Q: The target is an exonuclease domain-containing protein from Hyphomicrobiales: MLIRCIDFETTGEPTEEDPQAVCEVGMCDVTVSAGDPVPGARIADFGLPWSRVTKLRREMPHDARAVHHISDDELAAADIETATVFMRLMGESDDVPRPDFFCAHNADYEREFFRGGSIPWICTYKVALRVWPDLEKHSLQFLRYALDLDIEQQIGLPAHRAGPDVYVGAALMARIFEEPGAPDLDTMVRWSKGAALLPKITFGNKFKGQPWSDADDGYLFWIIDKSDLSRDVKANAKHHLKLRGRL

The starting design is a 72-residue minibinder: GVPPEDLELTDADVTALIRFVFDPDGDAERLRRQFDARYAGYDEAARQVLREAFERELEEAQALRERMAARR

The two are predicted to dock like this:
Amino acid sequence: MLIRCIDFETTGEPTEEDPQAVCEVGMCDVTVSAGDPVPGARIADFGLPWSRVTKLRREMPHDARAVHHISDDELAAADIETATVFMRLMGESDDVPRPDFFCAHNADYEREFFRGGSIPWICTYKVALRVWPDLEKHSLQFLRYALDLDIEQQIGLPAHRAGPDVYVGAALMARIFEEPGAPDLDTMVRWSKGAALLPKITFGNKFKGQPWSDADDGYLFWIIDKSDLSRDVKANAKHHLKLRGRL
Amino acid sequence: GVPPEDLELTDADVTALIRFVFDPDGDAERLRRQFDARYAGYDEAARQVLREAFERELEEAQALRERMAARR
Repeated sequence: MLIRCIDFETTGEPTEEDPQAVCEVGMCDVTVSAGDPVPGARIADFGLPWSRVTKLRREMPHDARAVHHISDDELAAADIETATVFMRLMGESDDVPRPDFFCAHNADYEREFFRGGSIPWICTYKVALRVWPDLEKHSLQFLRYALDLDIEQQIGLPAHRAGPDVYVGAALMARIFEEPGAPDLDTMVRWSKGAALLPKITFGNKFKGQPWSDADDGYLFWIIDKSDLSRDVKANAKHHLKLRGRL
Repeated sequence: GVPPEDLELTDADVTALIRFVFDPDGDAERLRRQFDARYAGYDEAARQVLREAFERELEEAQALRERMAARR
């Protein structure tokens, strides 16, 4: 089975007023043995990344460039449209096959720009939260070192470019597939569809590092009703209130 | 200001059309409403030029969606 890991660099976070634009696309394929995980039969292999800077019809915002460092010279040299690269990701060019799955770390972000047709998605961030709930963090670069991913270090650099990041993302996907006790791919897709399930409270001062069960109902309602915390955090507060019979 | 023949779709239009091509739940009427809202303050000659460009791109996007659906 073929899992196509992707990573985008963009002009910023999409809003209703400004959906932004993709300016670099990375792709790195993971080939996995048999569809269902069986002890001792789970083998994953991943290749080298492929990436392209794509044509951009706006000025690069300084906040975005501060992250990915894509230069004006790279943008001027871009000779391919984002839509053409997306057709390649779908297997609609003759040089790559159609994947069975798409994969990204924080796949909700990539899906703001590219839904991938009817191909299902695995979010390695959401899956890693369930597979390794005791880790301090689940960001891609943290997991790279915390799991000691088996990669060529120079190919995985610099961070925040689509080629290097997708290569690390592919290594993470392969590592998840081979992890003893990790679920089948269909379960990973199901886990990827909802809000991230947060095992511990990772923000603020009062409950940081503690399970959500330590937070009182008043704190959870404050998160939902009053805070500026992320949609995932608010969804977890709602989840725990529902579990307590308060919603 | 800008001659009608020099008017171009914005990056916002381009991004929305690209997203629509690859979104199985994509809704062409929603895109048209978003287009109408984005350019509601423009004069009618400018809106006509931009609408013609938008409808060409939308037609191409719909053709691509149909081609990809037929291959699956």

Where do they meet?

A: The target offers a hydrophobic patch of A83, F86, M87, M90 and F114, with charged R57, E92, E112 and R115 around the site. The binder's first helix lies across this patch and reaches target P19 and R57, while its third helix and tail sit by target M87, M90 and E92. All structures and binding outcomes here are computer predictions, not measurements.

Q: In the first trial, does the binder swap R19M help or hurt?

A: It hurts predicted binding. In the first helix, R19 forms a salt bridge with target E112, though it also sits near the like-charged target R115. With methionine, the model cannot place the binder reliably. Losing the bridge may contribute.

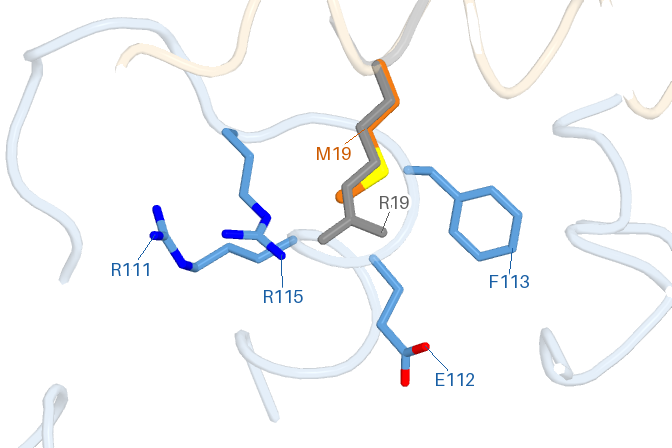
R19M near target E112 and R115, with the old side chain gray, the new one orange and target residues blue. Here and below, any dashes link polar atoms that lie close in one sampled model; the text goes by what most predictions agree on, which may be fewer bonds.

Q: So if I introduce A12L+R19P, does binding go down?

A: Yes, it is predicted to drop. Binder A12 rested against target P19 and R19 paired with target E112, but now no dependable complex emerges. Proline could disrupt the helix, though the two swaps' effects cannot be separated.

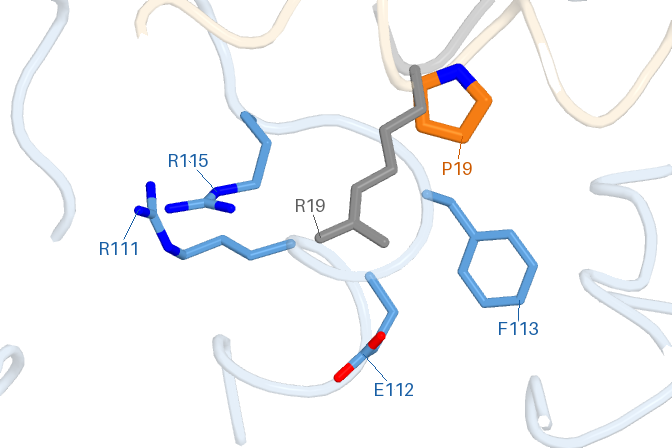
R19P beside target E112, F113 and R115.

Q: Does I18T reduce the binder's affinity for the target?

A: No, predicted affinity seems to increase, and this becomes the current lead. Threonine sits against target A83 and F86, as isoleucine did. Along the same helix, V14 gains contact with target R57, and R19 hydrogen-bonds to the backbone of target E112. The smaller side chain may let the helix settle better.

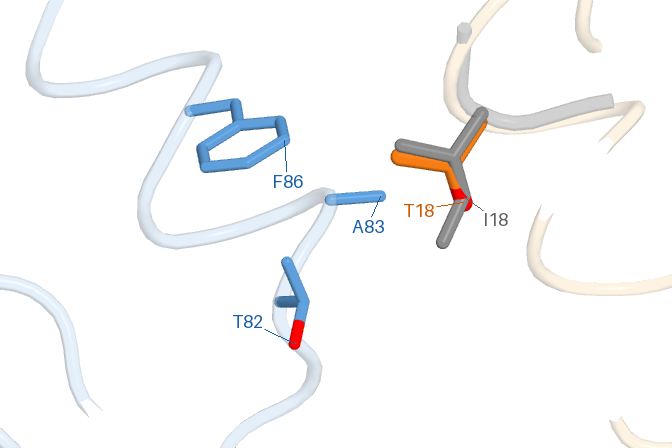
I18T with target T82, A83 and F86.

Q: Does the V14N variant show enhanced affinity over the current lead?

A: No, computed affinity is diminished. Valine lies against target R57, whereas asparagine only grazes it. A polar amide is probably a poorer partner for the hydrocarbon part of arginine.

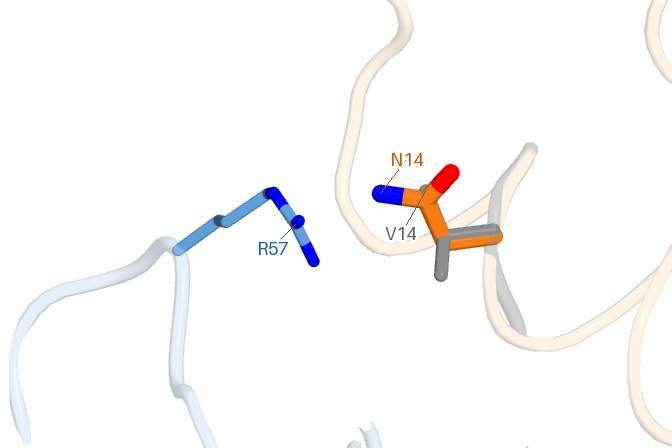
V14N beside target R57.

Q: Does D23A help or hurt?

A: It hurts badly in the prediction. D23, in the loop after the first helix, leans on target R115, and the alanine variant has no convincing docked arrangement. Alanine may be too small to maintain that contact.

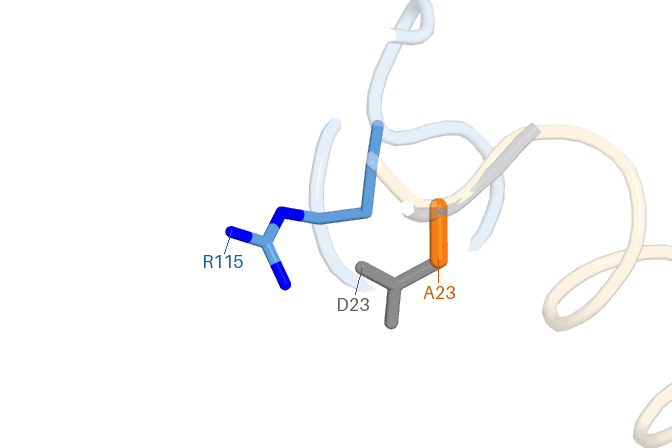
D23A beside target R115.

Q: So if I introduce R19Q, does binding go down?

A: Yes, modelled binding drops. Glutamine keeps the hydrogen bond to the backbone of target E112, but rests against target F113 instead of E112. Farther away, binder M68 loses contact with target M87. Keeping that hydrogen bond is apparently not enough.

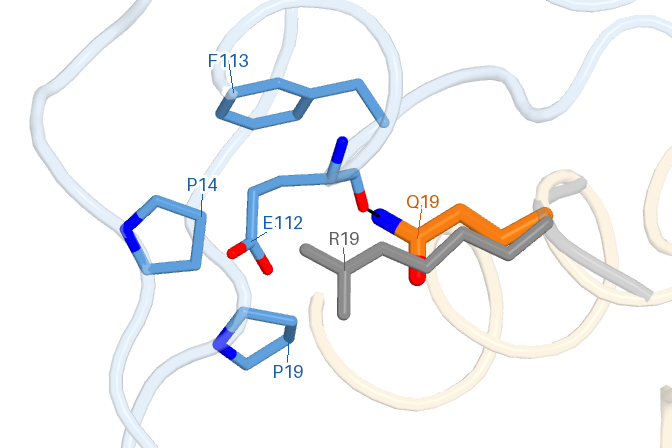
R19Q with target P19, E112 and F113.

Q: Does F22I reduce the binder's affinity for the target?

A: Yes, predicted affinity seems to decrease sharply. At the end of the first helix, F22 nestles among target F86, M87, M90 and F114, while its backbone hydrogen-bonds to those of target G116 and G117. With isoleucine, the binder's placement becomes uncertain. A shorter, branched side chain probably cannot fill the ring's space.

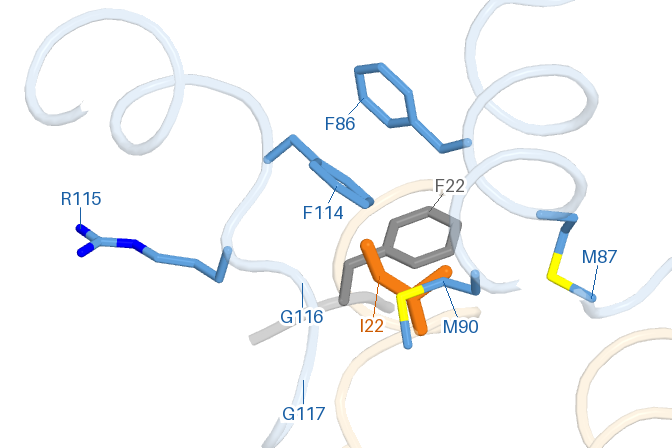
F22I among target F86, M87, M90 and F114.

Q: Does the T18I+F22Y variant show enhanced affinity over the current lead?

A: No, expected affinity is greatly diminished, and the model settles on no clear complex. T18I undoes the earlier gain beside target A83 and F86, while F22Y adds a hydroxyl to the ring in the hydrophobic pocket. The starting design docked with I18, which points to the hydroxyl as the likely difficulty.

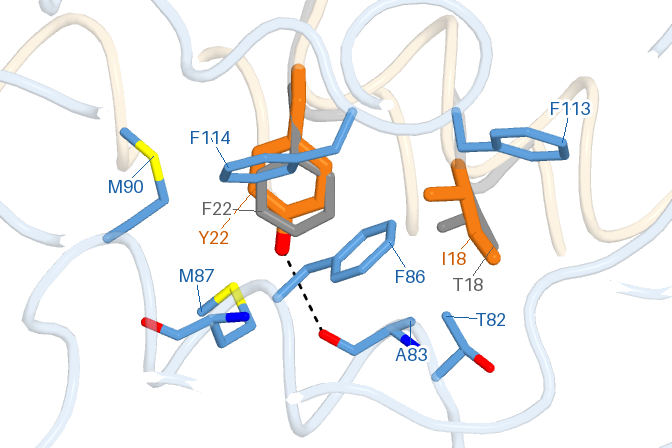
T18I+F22Y with target A83, F86, M87, M90 and F114.

Q: Does F22E help or hurt?

A: It hurts predicted binding severely, leaving no trustworthy bound structure. Glutamate removes the ring that met target F86, M87, M90 and F114, and burying a charge there is probably costly.

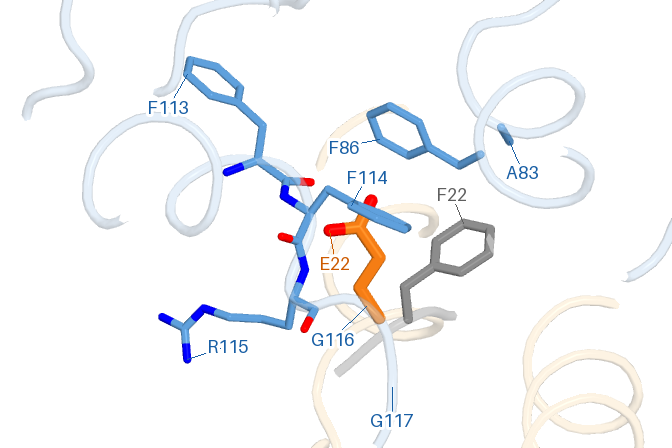
F22E, laid onto the earlier design's pose, near target A83, F86 and F114.

Q: So if I introduce T18W, does binding go down?

A: Yes, it drops steeply in the model, which can no longer position the binder with confidence. Threonine fitted against target A83 and F86. Since both isoleucine and tryptophan fare worse, space there seems limited.

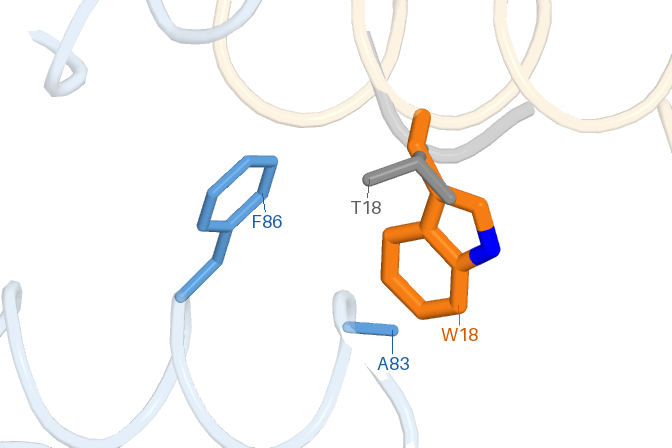
T18W with target A83 and F86.

Q: Does R71K reduce the binder's affinity for the target?

A: No, computed affinity seems steady. In the binder's tail, lysine gives up arginine's packing against target E92 but keeps the salt bridge, suggesting that either positive charge serves. The current lead retains R71.

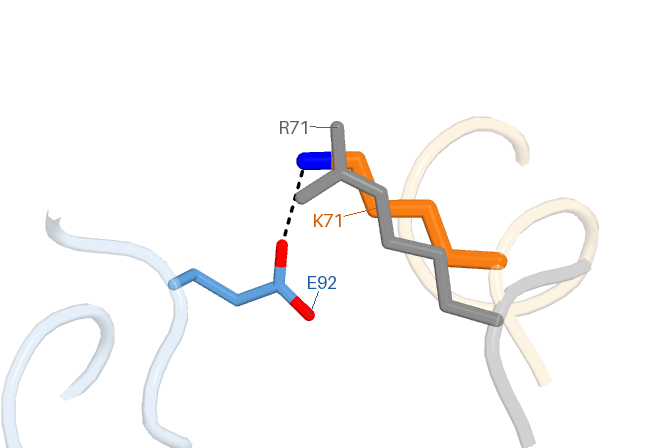
R71K beside target E92.

Q: Does the R19I+M68L variant show enhanced affinity over the current lead?

A: Yes, predicted affinity is enhanced, and both swaps join the current lead. I19 trades arginine's contacts with target E112 for nonpolar contact with target F113. In the third helix, L68 touches target M87, M90 and E92, as methionine did. Binder D11 also gains a hydrogen bond to the backbone of target R58. Neither swap appears alone, so neither can take the credit.

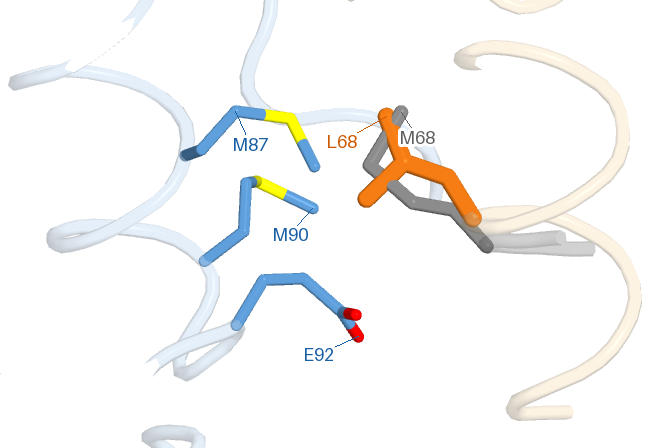
M68L with target M87, M90 and E92.

Q: Does D11Q help or hurt?

A: It helps modelled binding and is carried forward. Early in the first helix, glutamine keeps aspartate's contacts with target A21, R57 and R58. It still hydrogen-bonds to the backbone of R57, but no longer to that of R58. These contacts do not explain the gain.

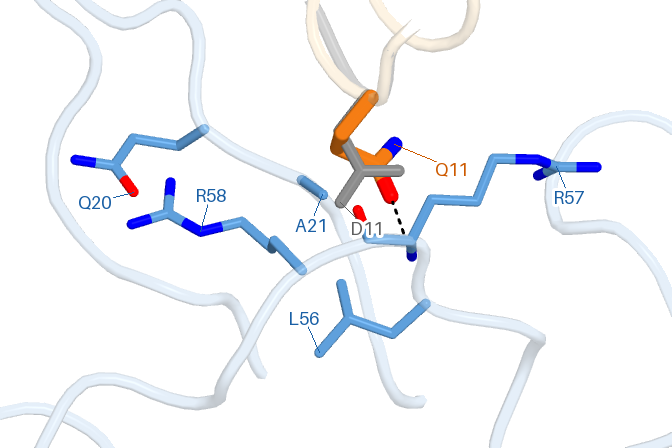
D11Q with target A21, R57 and R58.

Q: So if I introduce F22E into this new current lead, does binding go down?

A: Yes, predicted binding drops heavily. This time the binder docks, with glutamate against target F114 and R115 and hydrogen-bonded to the backbone of target R115, G116 and G117. Binder T18 also reaches target T82. However, the ring's contacts with target A83, F86, M87 and M90 vanish, and polar bonds apparently cannot replace them.

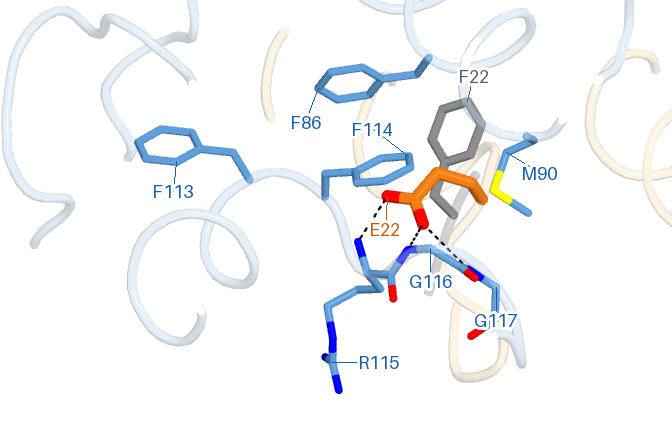
F22E with target F86, M90, F114, R115, G116 and G117.

Q: Does T10S reduce the binder's affinity for the target?

A: No, affinity seems steady in the model. Neither side chain makes lasting contact with the target from this loop position, and T10 stays.

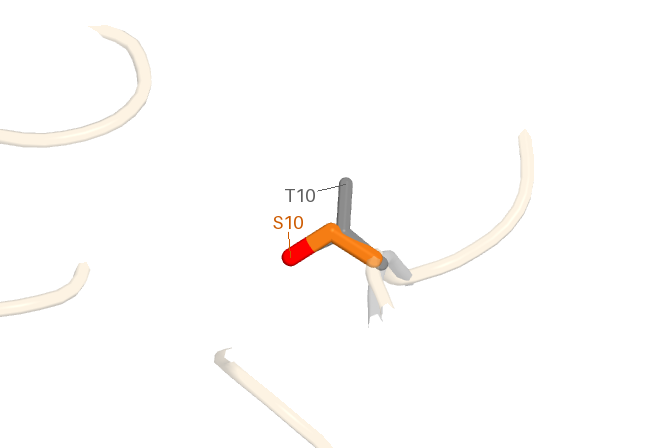
T10S, with no target residue close enough to be drawn.

Q: Does the E8K variant show enhanced affinity over the current lead?

A: No, expected affinity is comparable, so E8 stays. This loop residue has no persistent target partner before or after, which may be why reversing its charge matters little.

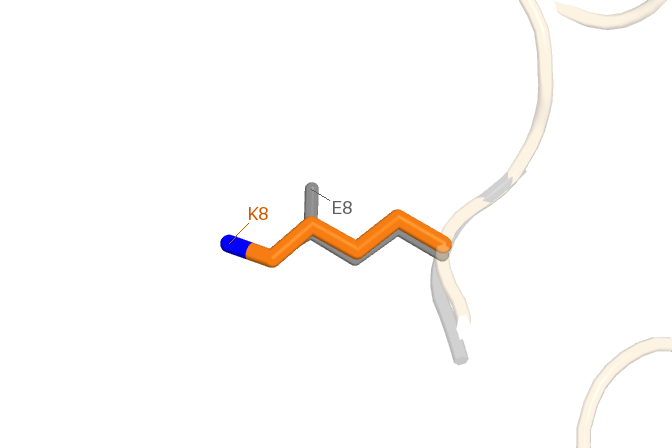
E8K, with no target residue near enough to show.

Q: Does V14Y+D23W help or hurt?

A: Neither, according to the prediction, and the pair is not kept. Tyrosine takes over valine's contact with target R57, and tryptophan takes over aspartate's with target R115. Aromatic rings can lie along arginine, so position 23 may need contact more than negative charge, although the two swaps could be offsetting each other.

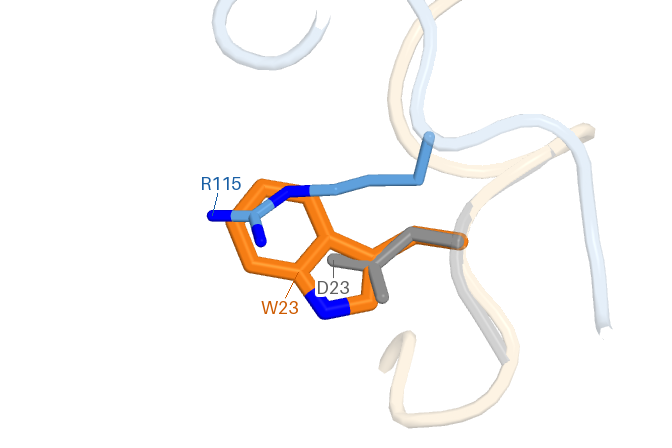
D23W beside target R115.

Q: Which design comes out best overall?

A: The one carrying D11Q+T18, I19 and L68, that is, D11Q+I18T+R19I+M68L relative to the start. It has a confidently modelled interface and is predicted to bind far better than the starting design: GVPPEDLELTQADVTALTIFVFDPDGDAERLRRQFDARYAGYDEAARQVLREAFERELEEAQALRERLAARR

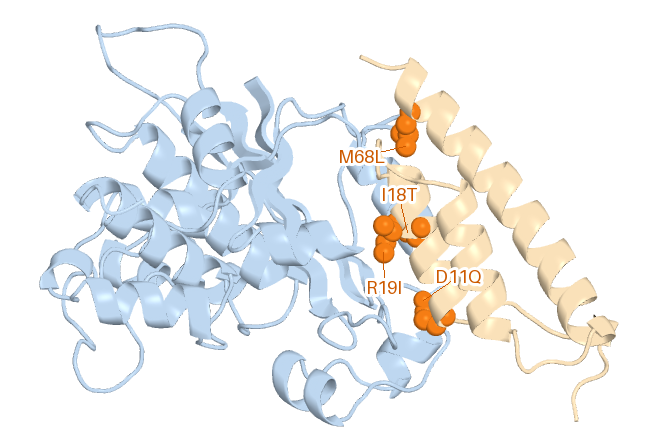
The final complex, with the target pale blue, the binder pale orange and side chains that differ from the start as orange spheres.

Q: What does this target want from a binder?

A: Above all, the predictions favor phenylalanine at binder position 22, filling the pocket of target A83, F86, M87, M90 and F114, with its backbone bonded to target G116 and G117. Nearby, they favor a small threonine at 18 and enough side chain at 23 to reach target R115. Against target R57, they prefer glutamine at 11 and a residue that packs well, such as valine, at 14.

Isoleucine at 19 and leucine at 68 are favored as a pair, the first meeting target F113 and the second target M87 and M90. Either arginine or lysine at 71 suits target E92, while loop positions 8 and 10 seem tolerant.

The predictions argue against isoleucine, tyrosine or glutamate at 22, bulk at 18, alanine at 23, asparagine at 14, and methionine or glutamine as lone swaps at 19.